# Minibinder variants against a Solirubrobacter PaaI-like thioesterase

The starting design was a helical minibinder of 93 residues, set against the acyl-coenzyme A thioesterase PaaI-like protein from Solirubrobacter.

Target sequence: MRIEDHIVVPLDQTFDARYGLEYLEPTRARVTVTPAVLGADGTVQSGVYAAMAESIASTGTAVEVLPNGFIASGLNNSTHVVGAVREGALEAVATCRARGETEWLWDVEIGPPGGPVSAIATVAIAVRPKRV

Starting design: STAAERKADQEMAKRLMFLLIALKSALSTGNEAGIQKRVSELWELFEKQQKSPSDELAAVFLDLLEDFAAQPDVKHPAAREFLDKAIGALRAR

The predicted pose of the binder on its target:
């Protein structure tokens, strides 16, 4: 499967680009809190946390498996918002809890740098050969 | 090759994959400083790869770089210069 068969959206128009995801390390990423990520109540919209968790778990998996001819794709995402954030930045940190043959499981904690956790997620990532 | 050499090659391949993802992220958000930082890191990693005798590692580098370079919106001059030179060198190996 050629990479061109899956690239139909300009890089600056991808979902991750729209909320401003930036990678610091393979399993650590950041979003600056701008109006684009706020819900109507002025706190970070809960879907942003789910998107961050999905992306960082997928990236953490992809870094390890793509060099060996495997691909990673989202399978399940359970994200719980546990605190409100109105400004500053969010950092997501992922920890891999299991590396199964076809499924990797990640725990993700998201919150302001140095501050309390604002969201907790468990993300399952499917792992399969690049060519099926 | 030794087990230590194979492990070092695997770490270089993982590092390459991360740097390409991080470069894509910087390109996607228009983060010029991020783009320059990641391209500089890619040059350093490529120099390390060129010192490795491993044909397998070189093939992994070529595959990942060609896949990345095929993306239609990878146009930033620094990124293009790196990709063109690294791919050219790997193909000539």
């Amino acid at each position: 499967m050629r990479i061109e068969d899956h690239i139909v959206v300009p890089l600056d128009q991808t979902f991750d680009a729209r909320y401003g995801l930036e990678y610091l390390e393979p399993t650590r990423a950041r979003v600056t809190v701008t109006p684009a990520v706020l819900g109507a109540d002025g706190t970070v919209q809960s879907g942003v946390y789910a998107a961050m968790a999905e992306s960082i778990a997928s990236t953490g998996t992809a870094v390890e498996v793509l060099p060996n001819g495997f691909i990673a794709s989202g399978l399940n995402n359970s994200t719980h918002v546990v605190g409100a954030v109105r400004e500053g930045a969010l950092e997501a940190v992922a920890t891999c809890r299991a590396r199964g043959e076809t499924e990797w499981l990640w725990d993700v904690e998201i919150g302001p740098p140095g501050g309390p956790v604002s969201a907790i997620a468990t993300v399952a990532i499917a792992v399969r050969p690049k060519r099926v | 090759s030794t087990a230590a050499e194979r492990k070092a090659d695997q770490e270089m391949a993982k590092r390459l994959m991360f740097l390409l993802i991080a470069l894509k992220s910087a390109l996607s958000t228009g983060n010029e400083a991020g783009i320059q930082k990641r391209v500089s890191e890619l040059w350093e990693l490529f120099e390390k790869q060129q010192k490795s005798p491993s044909d397998e590692l070189a093939a992994v580098f070529l595959d990942l770089l060609e896949d990345f370079a095929a993306q239609p919106d990878v146009k930033h001059p620094a990124a293009r210069e790196f990709l063109d030179k690294a791919i050219g060198a790997l193909r000539a190996r």

Binder helix 1 supplied most of the interface, running from target Pro67 past Val63 and Tyr23 to Leu11. Helix 2 hydrogen-bonded to the backbone of target Tyr23, helix 3 met target Pro67 and Lys130, and the following loop rested on target Pro10. All structures and binding changes here are computational predictions, not experimental observations.

Each mutant added one edit to the working design, meaning the best design up to that point, and was compared with it.

## Helix 1 along the target's loops and strand

S28G removed a helix 1 serine side chain that lay against target Leu11 and hydrogen-bonded to its backbone. The edit was predicted to strengthen binding greatly and was carried forward. Gly28 only grazed target Leu11, Asp12 and Ala17, while binder Asp73 gained a hydrogen bond to the Leu11 backbone. Having no side chain here may have let the helix settle better against the target loop.

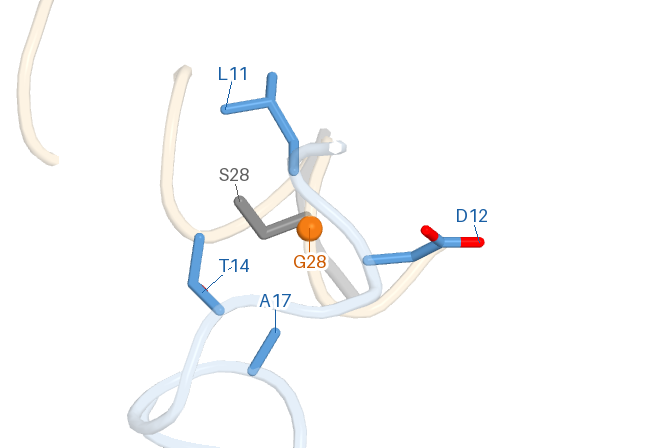
S28G beside target Leu11, Asp12 and Ala17, with the old side chain in gray, the new residue in orange and target residues in blue. Here and below, any dashes link polar atoms that lie close in one sampled model; a bond that most other predictions lack is treated as absent in the text.

F18L replaced a helix 1 phenylalanine that covered target Tyr23, Leu24, Glu25 and Pro26. Predicted binding weakened sharply, so Phe18 stayed. Leucine reached only Pro26, and binder Ala13, Lys14 and Val60 lost contacts at target Val63 or Pro67. The broad ring probably helped seat the whole helix.

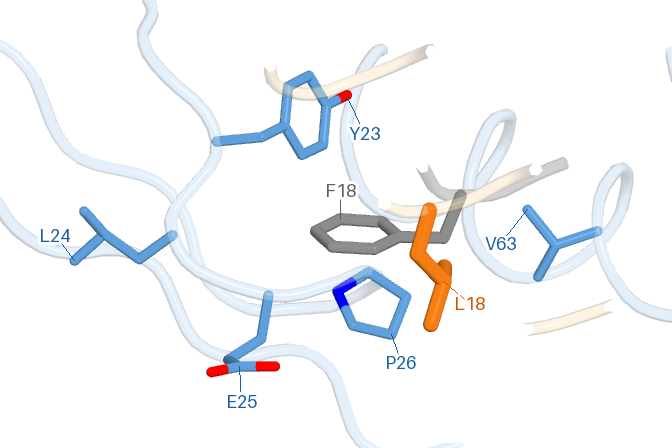
F18L with target Tyr23 through Pro26 and Val63.

## The end of helix 3 and its loop

P72N changed a binder loop proline that rested on target Val8. It was predicted to strengthen binding and joined the working design. Asn72 lay against target Leu11, and binder Lys14 gained a salt bridge to target Glu64, although binder Asp73 lost its packing on target Pro10 and Leu11 and its hydrogen bond. Releasing proline's backbone constraint may have allowed a better overall fit.

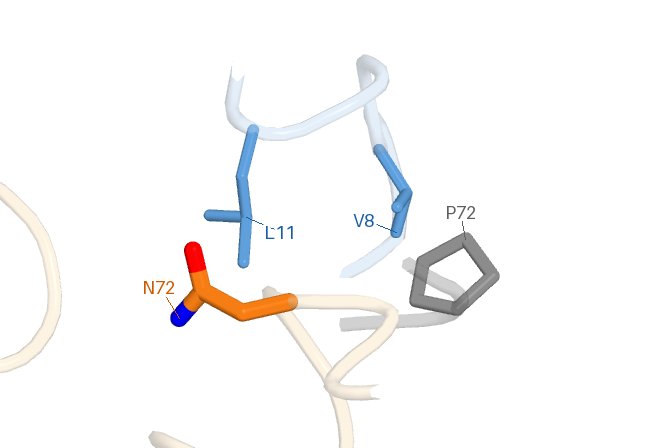
P72N near target Val8 and Leu11, with the old binder overlaid on the new pose.

A70E put an acid on helix 3, where alanine had brushed target Asp5 and Val8. Predicted binding hardly moved, and the edit was dropped. Glutamate only skimmed Val8, apparently finding no charged partner.

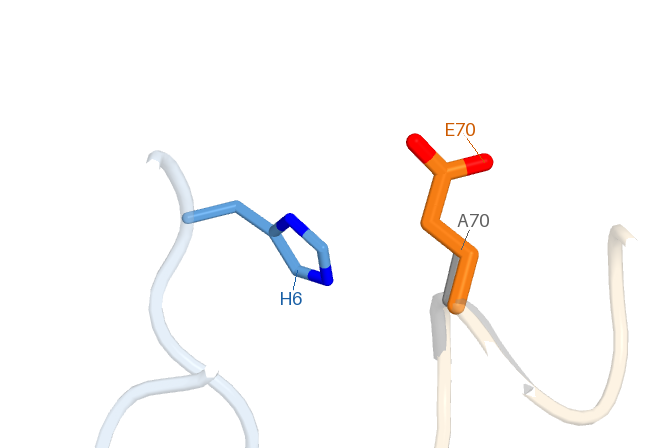
A70E with target His6.

Q71D altered the neighbouring binder glutamine, also in faint contact with target Asp5 and Val8. The mutant was predicted to bind about equally well and was set aside. Asp71 formed a salt bridge with target Arg2, but such pairs often add little when exposed to water.

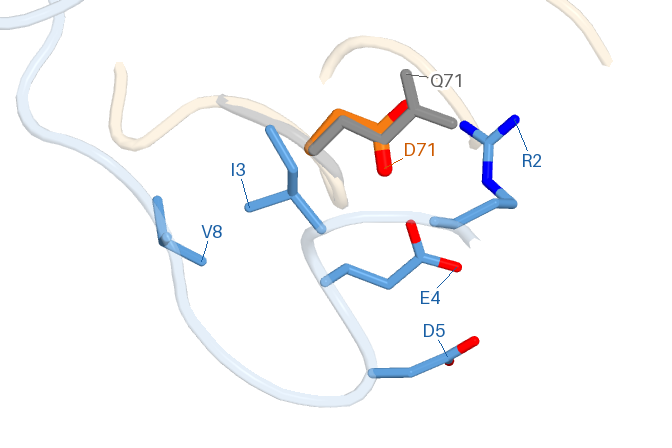
Q71D with target Arg2, Asp5 and Val8.

Q71R gave the same glutamine, beside target Asp5 and Val8, a positive charge. This was predicted to leave binding much as it was, and Gln71 remained. Arginine found no lasting contact, suggesting that neither charge mattered much here.

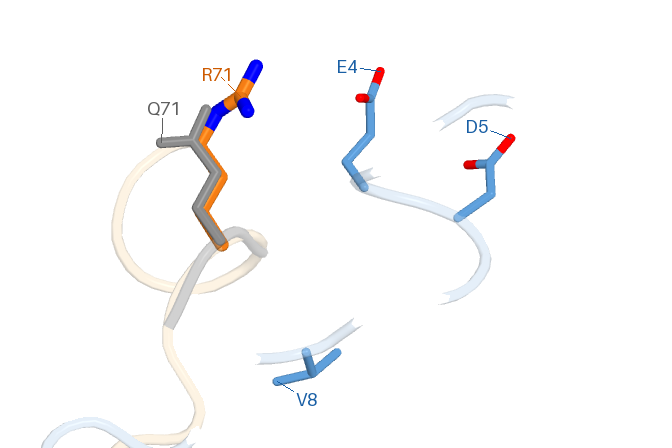
Q71R near target Glu4, Asp5 and Val8.

## The target's Tyr23 strand and Val63 helix

R38P replaced the helix 2 arginine that hydrogen-bonded to the backbone of target Tyr23 and Leu24. The edit was predicted to weaken binding and was not kept. Proline made no stable target contact, binder Asn31 stopped packing against target Glu22, and binder Ser25 moved its hydrogen bond from the backbone of target Tyr23 to that of Leu21. Both the lost arginine bonds and proline's tendency to distort helices could have contributed.

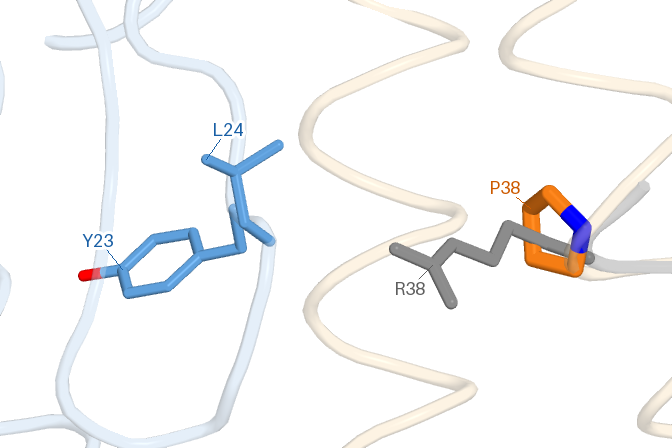
R38P opposite target Tyr23 and Leu24.

F18K exchanged the binder ring spanning target Tyr23 through Pro26 for lysine. A large weakening of binding was predicted, and Phe18 was retained. Lysine touched target Pro26 and Val63 but left the strand. Binder Lys14 lost its salt bridge to target Glu64 and binder Thr29 left target Gly20, though binder Met17 and Ser25 picked up contacts. A flexible, charged chain seemed a poor substitute for a flat ring.

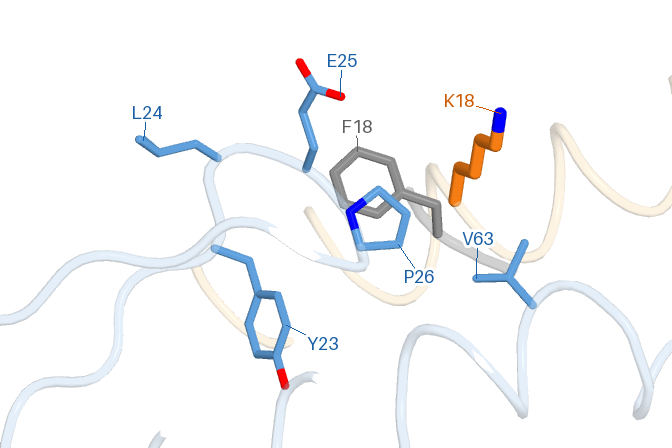
F18K among target Tyr23, Glu25, Pro26 and Val63.

M17V shortened a helix 1 residue that sat against target Val63 and Leu66. Predicted binding strengthened, and the edit entered the working design. Valine held both contacts and added target Pro67, while binder Gln10 gained a hydrogen bond to target Asn68. A compact, branched side chain probably fitted this hydrophobic patch more snugly.

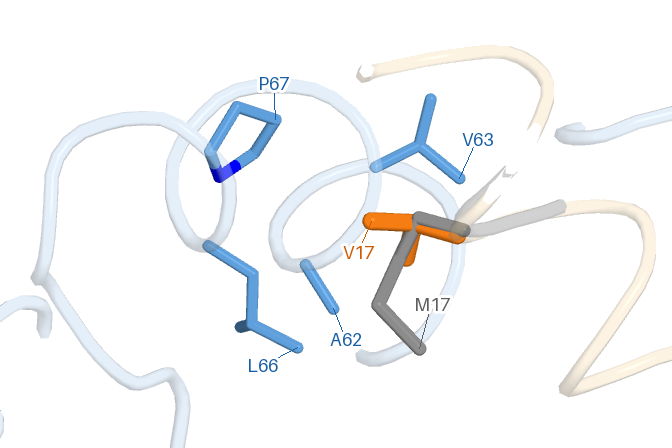
M17V with target Ala62, Val63, Leu66 and Pro67.

F18Y added a hydroxyl to the binder ring lying over target Tyr23 through Pro26. Binding was predicted to stay about level, so the edit was not adopted. Tyrosine kept most of the packing and hydrogen-bonded to the backbone of target Leu24 and Glu25. The ring appeared to be what counted, with the new bonds perhaps only replacing bonds to water.

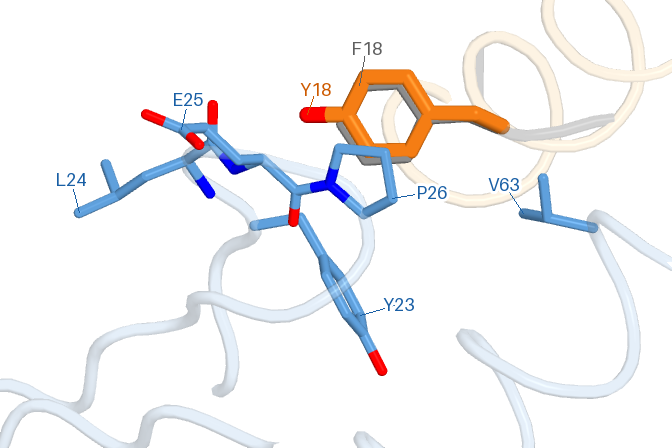
F18Y beside target Tyr23, Leu24, Glu25 and Pro26.

## The target's N-terminal segment and Leu21 loop

A70D replaced the binder alanine that now only grazed target Val8. No appreciable change in binding was predicted, and Ala70 stayed. Aspartate made only glancing contact with target Ile3, probably too little to matter.

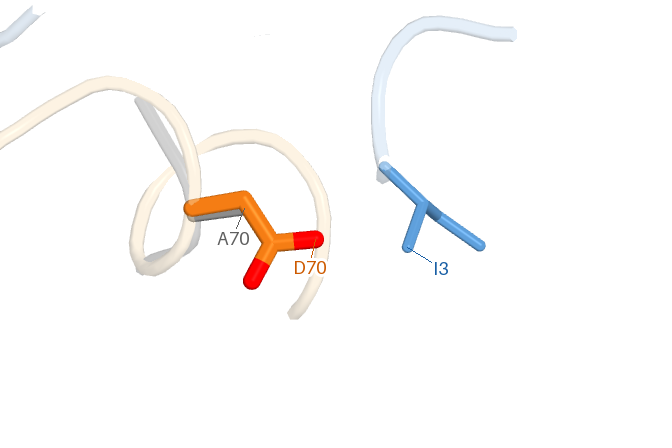
A70D near target Ile3.

S25N enlarged a helix 1 serine that lightly touched target Leu21, Glu22 and Tyr23. The edit was predicted to be neutral for binding and was left out. Asparagine settled against Tyr23, where there was apparently room for it but little to gain.

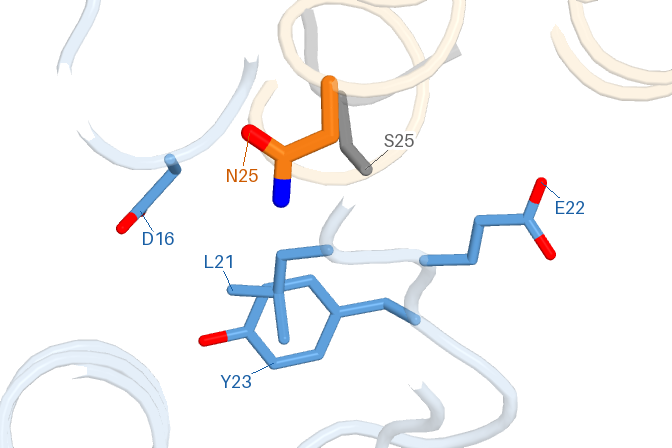
S25N with target Asp16 and Leu21 through Tyr23.

A70M swapped the binder alanine near target Val8 for a long, nonpolar residue. Predicted binding held steady, as did the working design. Methionine reached target Met1 and Arg2, but a chain end may be too mobile to offer much grip.

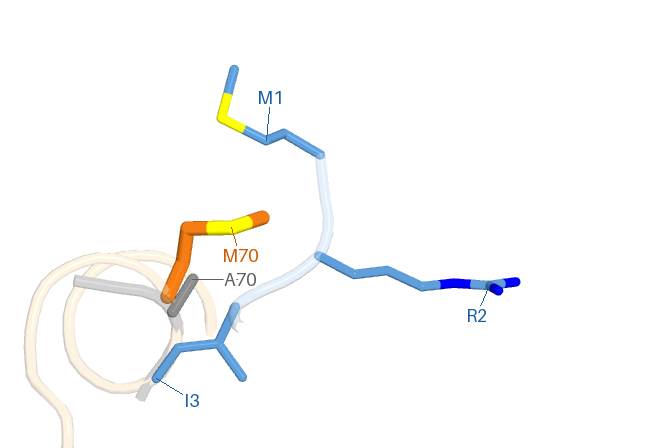
A70M beside target Met1, Arg2 and Ile3.

D73L removed a charge from the binder loop, where aspartate skimmed target Val8 and Leu11. It was predicted neither to strengthen nor to weaken binding noticeably, and was dropped. Leucine leaned on Val8, a contact that was probably too peripheral to help.

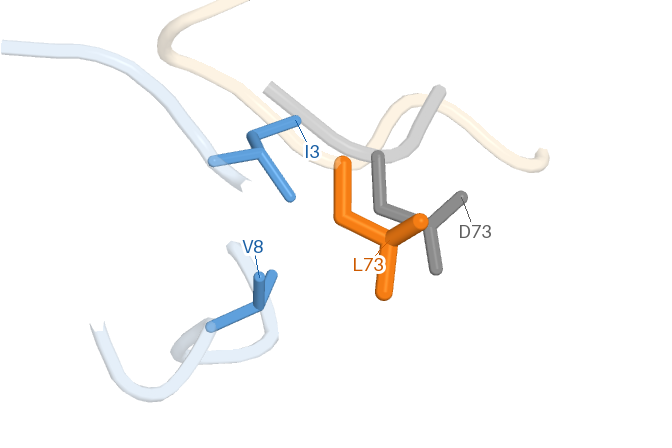
D73L with target Ile3 and Val8.

Q71F placed a ring where the binder's glutamine brushed target Val8. Modelled binding was essentially unchanged, and glutamine was kept. Phenylalanine likewise only brushed Val8, consistent with a position at the rim of the interface.

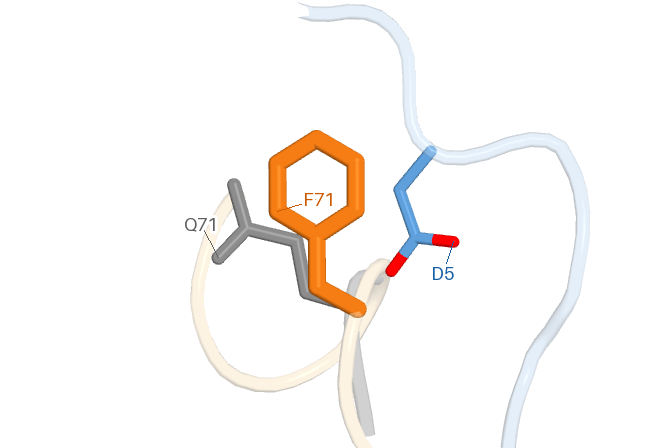
Q71F near target Asp5.

## Around target Leu66, Glu64 and Tyr23

L64Y replaced a helix 3 leucine that packed against target Leu66. This was predicted to weaken binding, so Leu64 remained. Tyrosine kept that contact and hydrogen-bonded to the Leu66 backbone, but binder Val60 lost target Pro67 and binder Asp67 lost its salt bridge to target Lys130. The bulkier residue may have nudged helix 3 out of place.

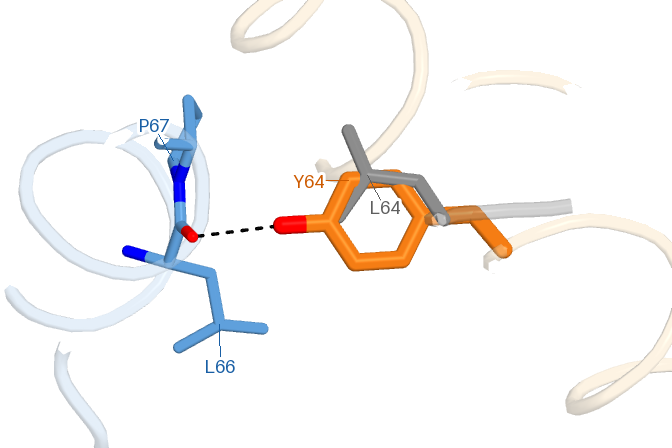
L64Y beside target Leu66 and Pro67.

K14Q neutralized a helix 1 lysine that lay on target Val63 and Glu64 and formed a salt bridge with the latter. The edit made little difference to predicted binding and was not carried forward. Glutamine preserved the packing without the salt bridge, suggesting that the charge was dispensable.

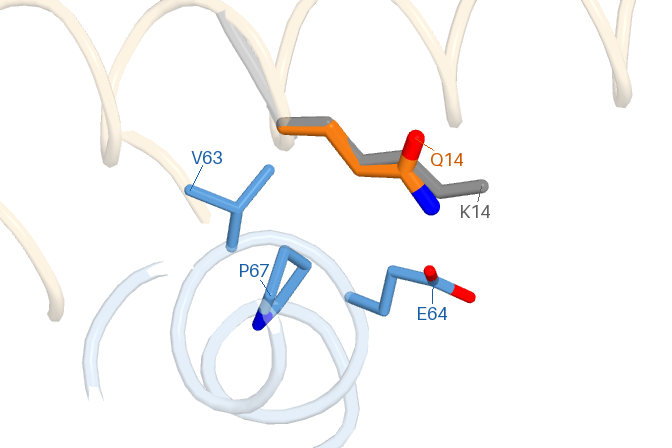
K14Q with target Val63, Glu64 and Pro67.

S25F put a large ring in place of the binder serine that grazed target Leu21, Glu22 and Tyr23. Binding was predicted to remain similar, and Ser25 stayed. Phenylalanine packed against target Asp16, Leu21 and Tyr23; the contacts did not explain why this brought no gain.

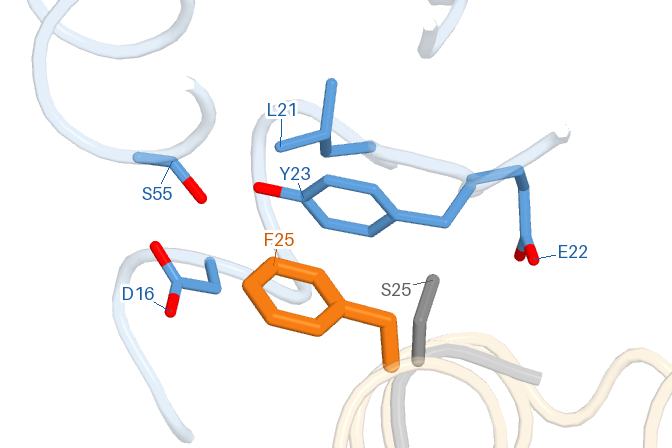
S25F among target Asp16, Leu21, Tyr23 and Ser55.

## The whole interface

The best design in the series combined S28G, P72N and M17V. It was predicted to bind far more strongly than the starting design, with a confidently modelled interface.

Final design: STAAERKADQEMAKRLVFLLIALKSALGTGNEAGIQKRVSELWELFEKQQKSPSDELAAVFLDLLEDFAAQNDVKHPAAREFLDKAIGALRAR

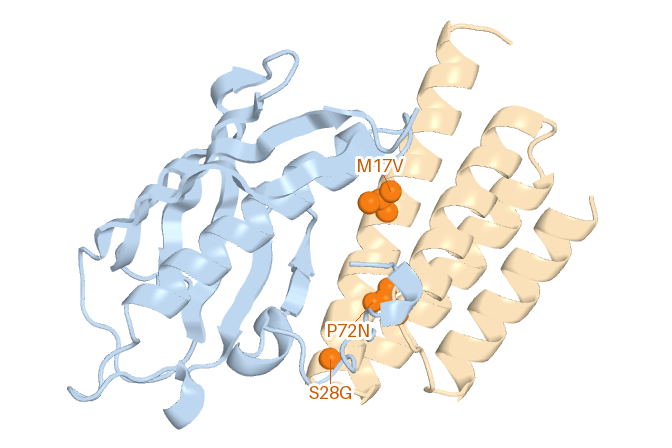
The final complex, with the target in pale blue, the binder in pale orange and the changes from the starting design as orange spheres.

Against this target, the predictions favored an interface carried by binder helix 1. It did best with an aromatic ring at position 18 across target Tyr23 through Pro26, a compact valine at 17 against target Val63, Leu66 and Pro67, and glycine rather than serine at 28 beside target Leu11. Elsewhere on the binder, they favored arginine over proline at 38 next to the target strand, leucine over tyrosine at 64 on target Leu66, and asparagine over proline at 72.

The changes to avoid, by these predictions, were a nonaromatic residue at 18, proline at 38 and the bulk of tyrosine at 64. Binder positions 14, 25, 70, 71 and 73 tolerated every substitution tried, but added contacts there were not enough to strengthen predicted binding.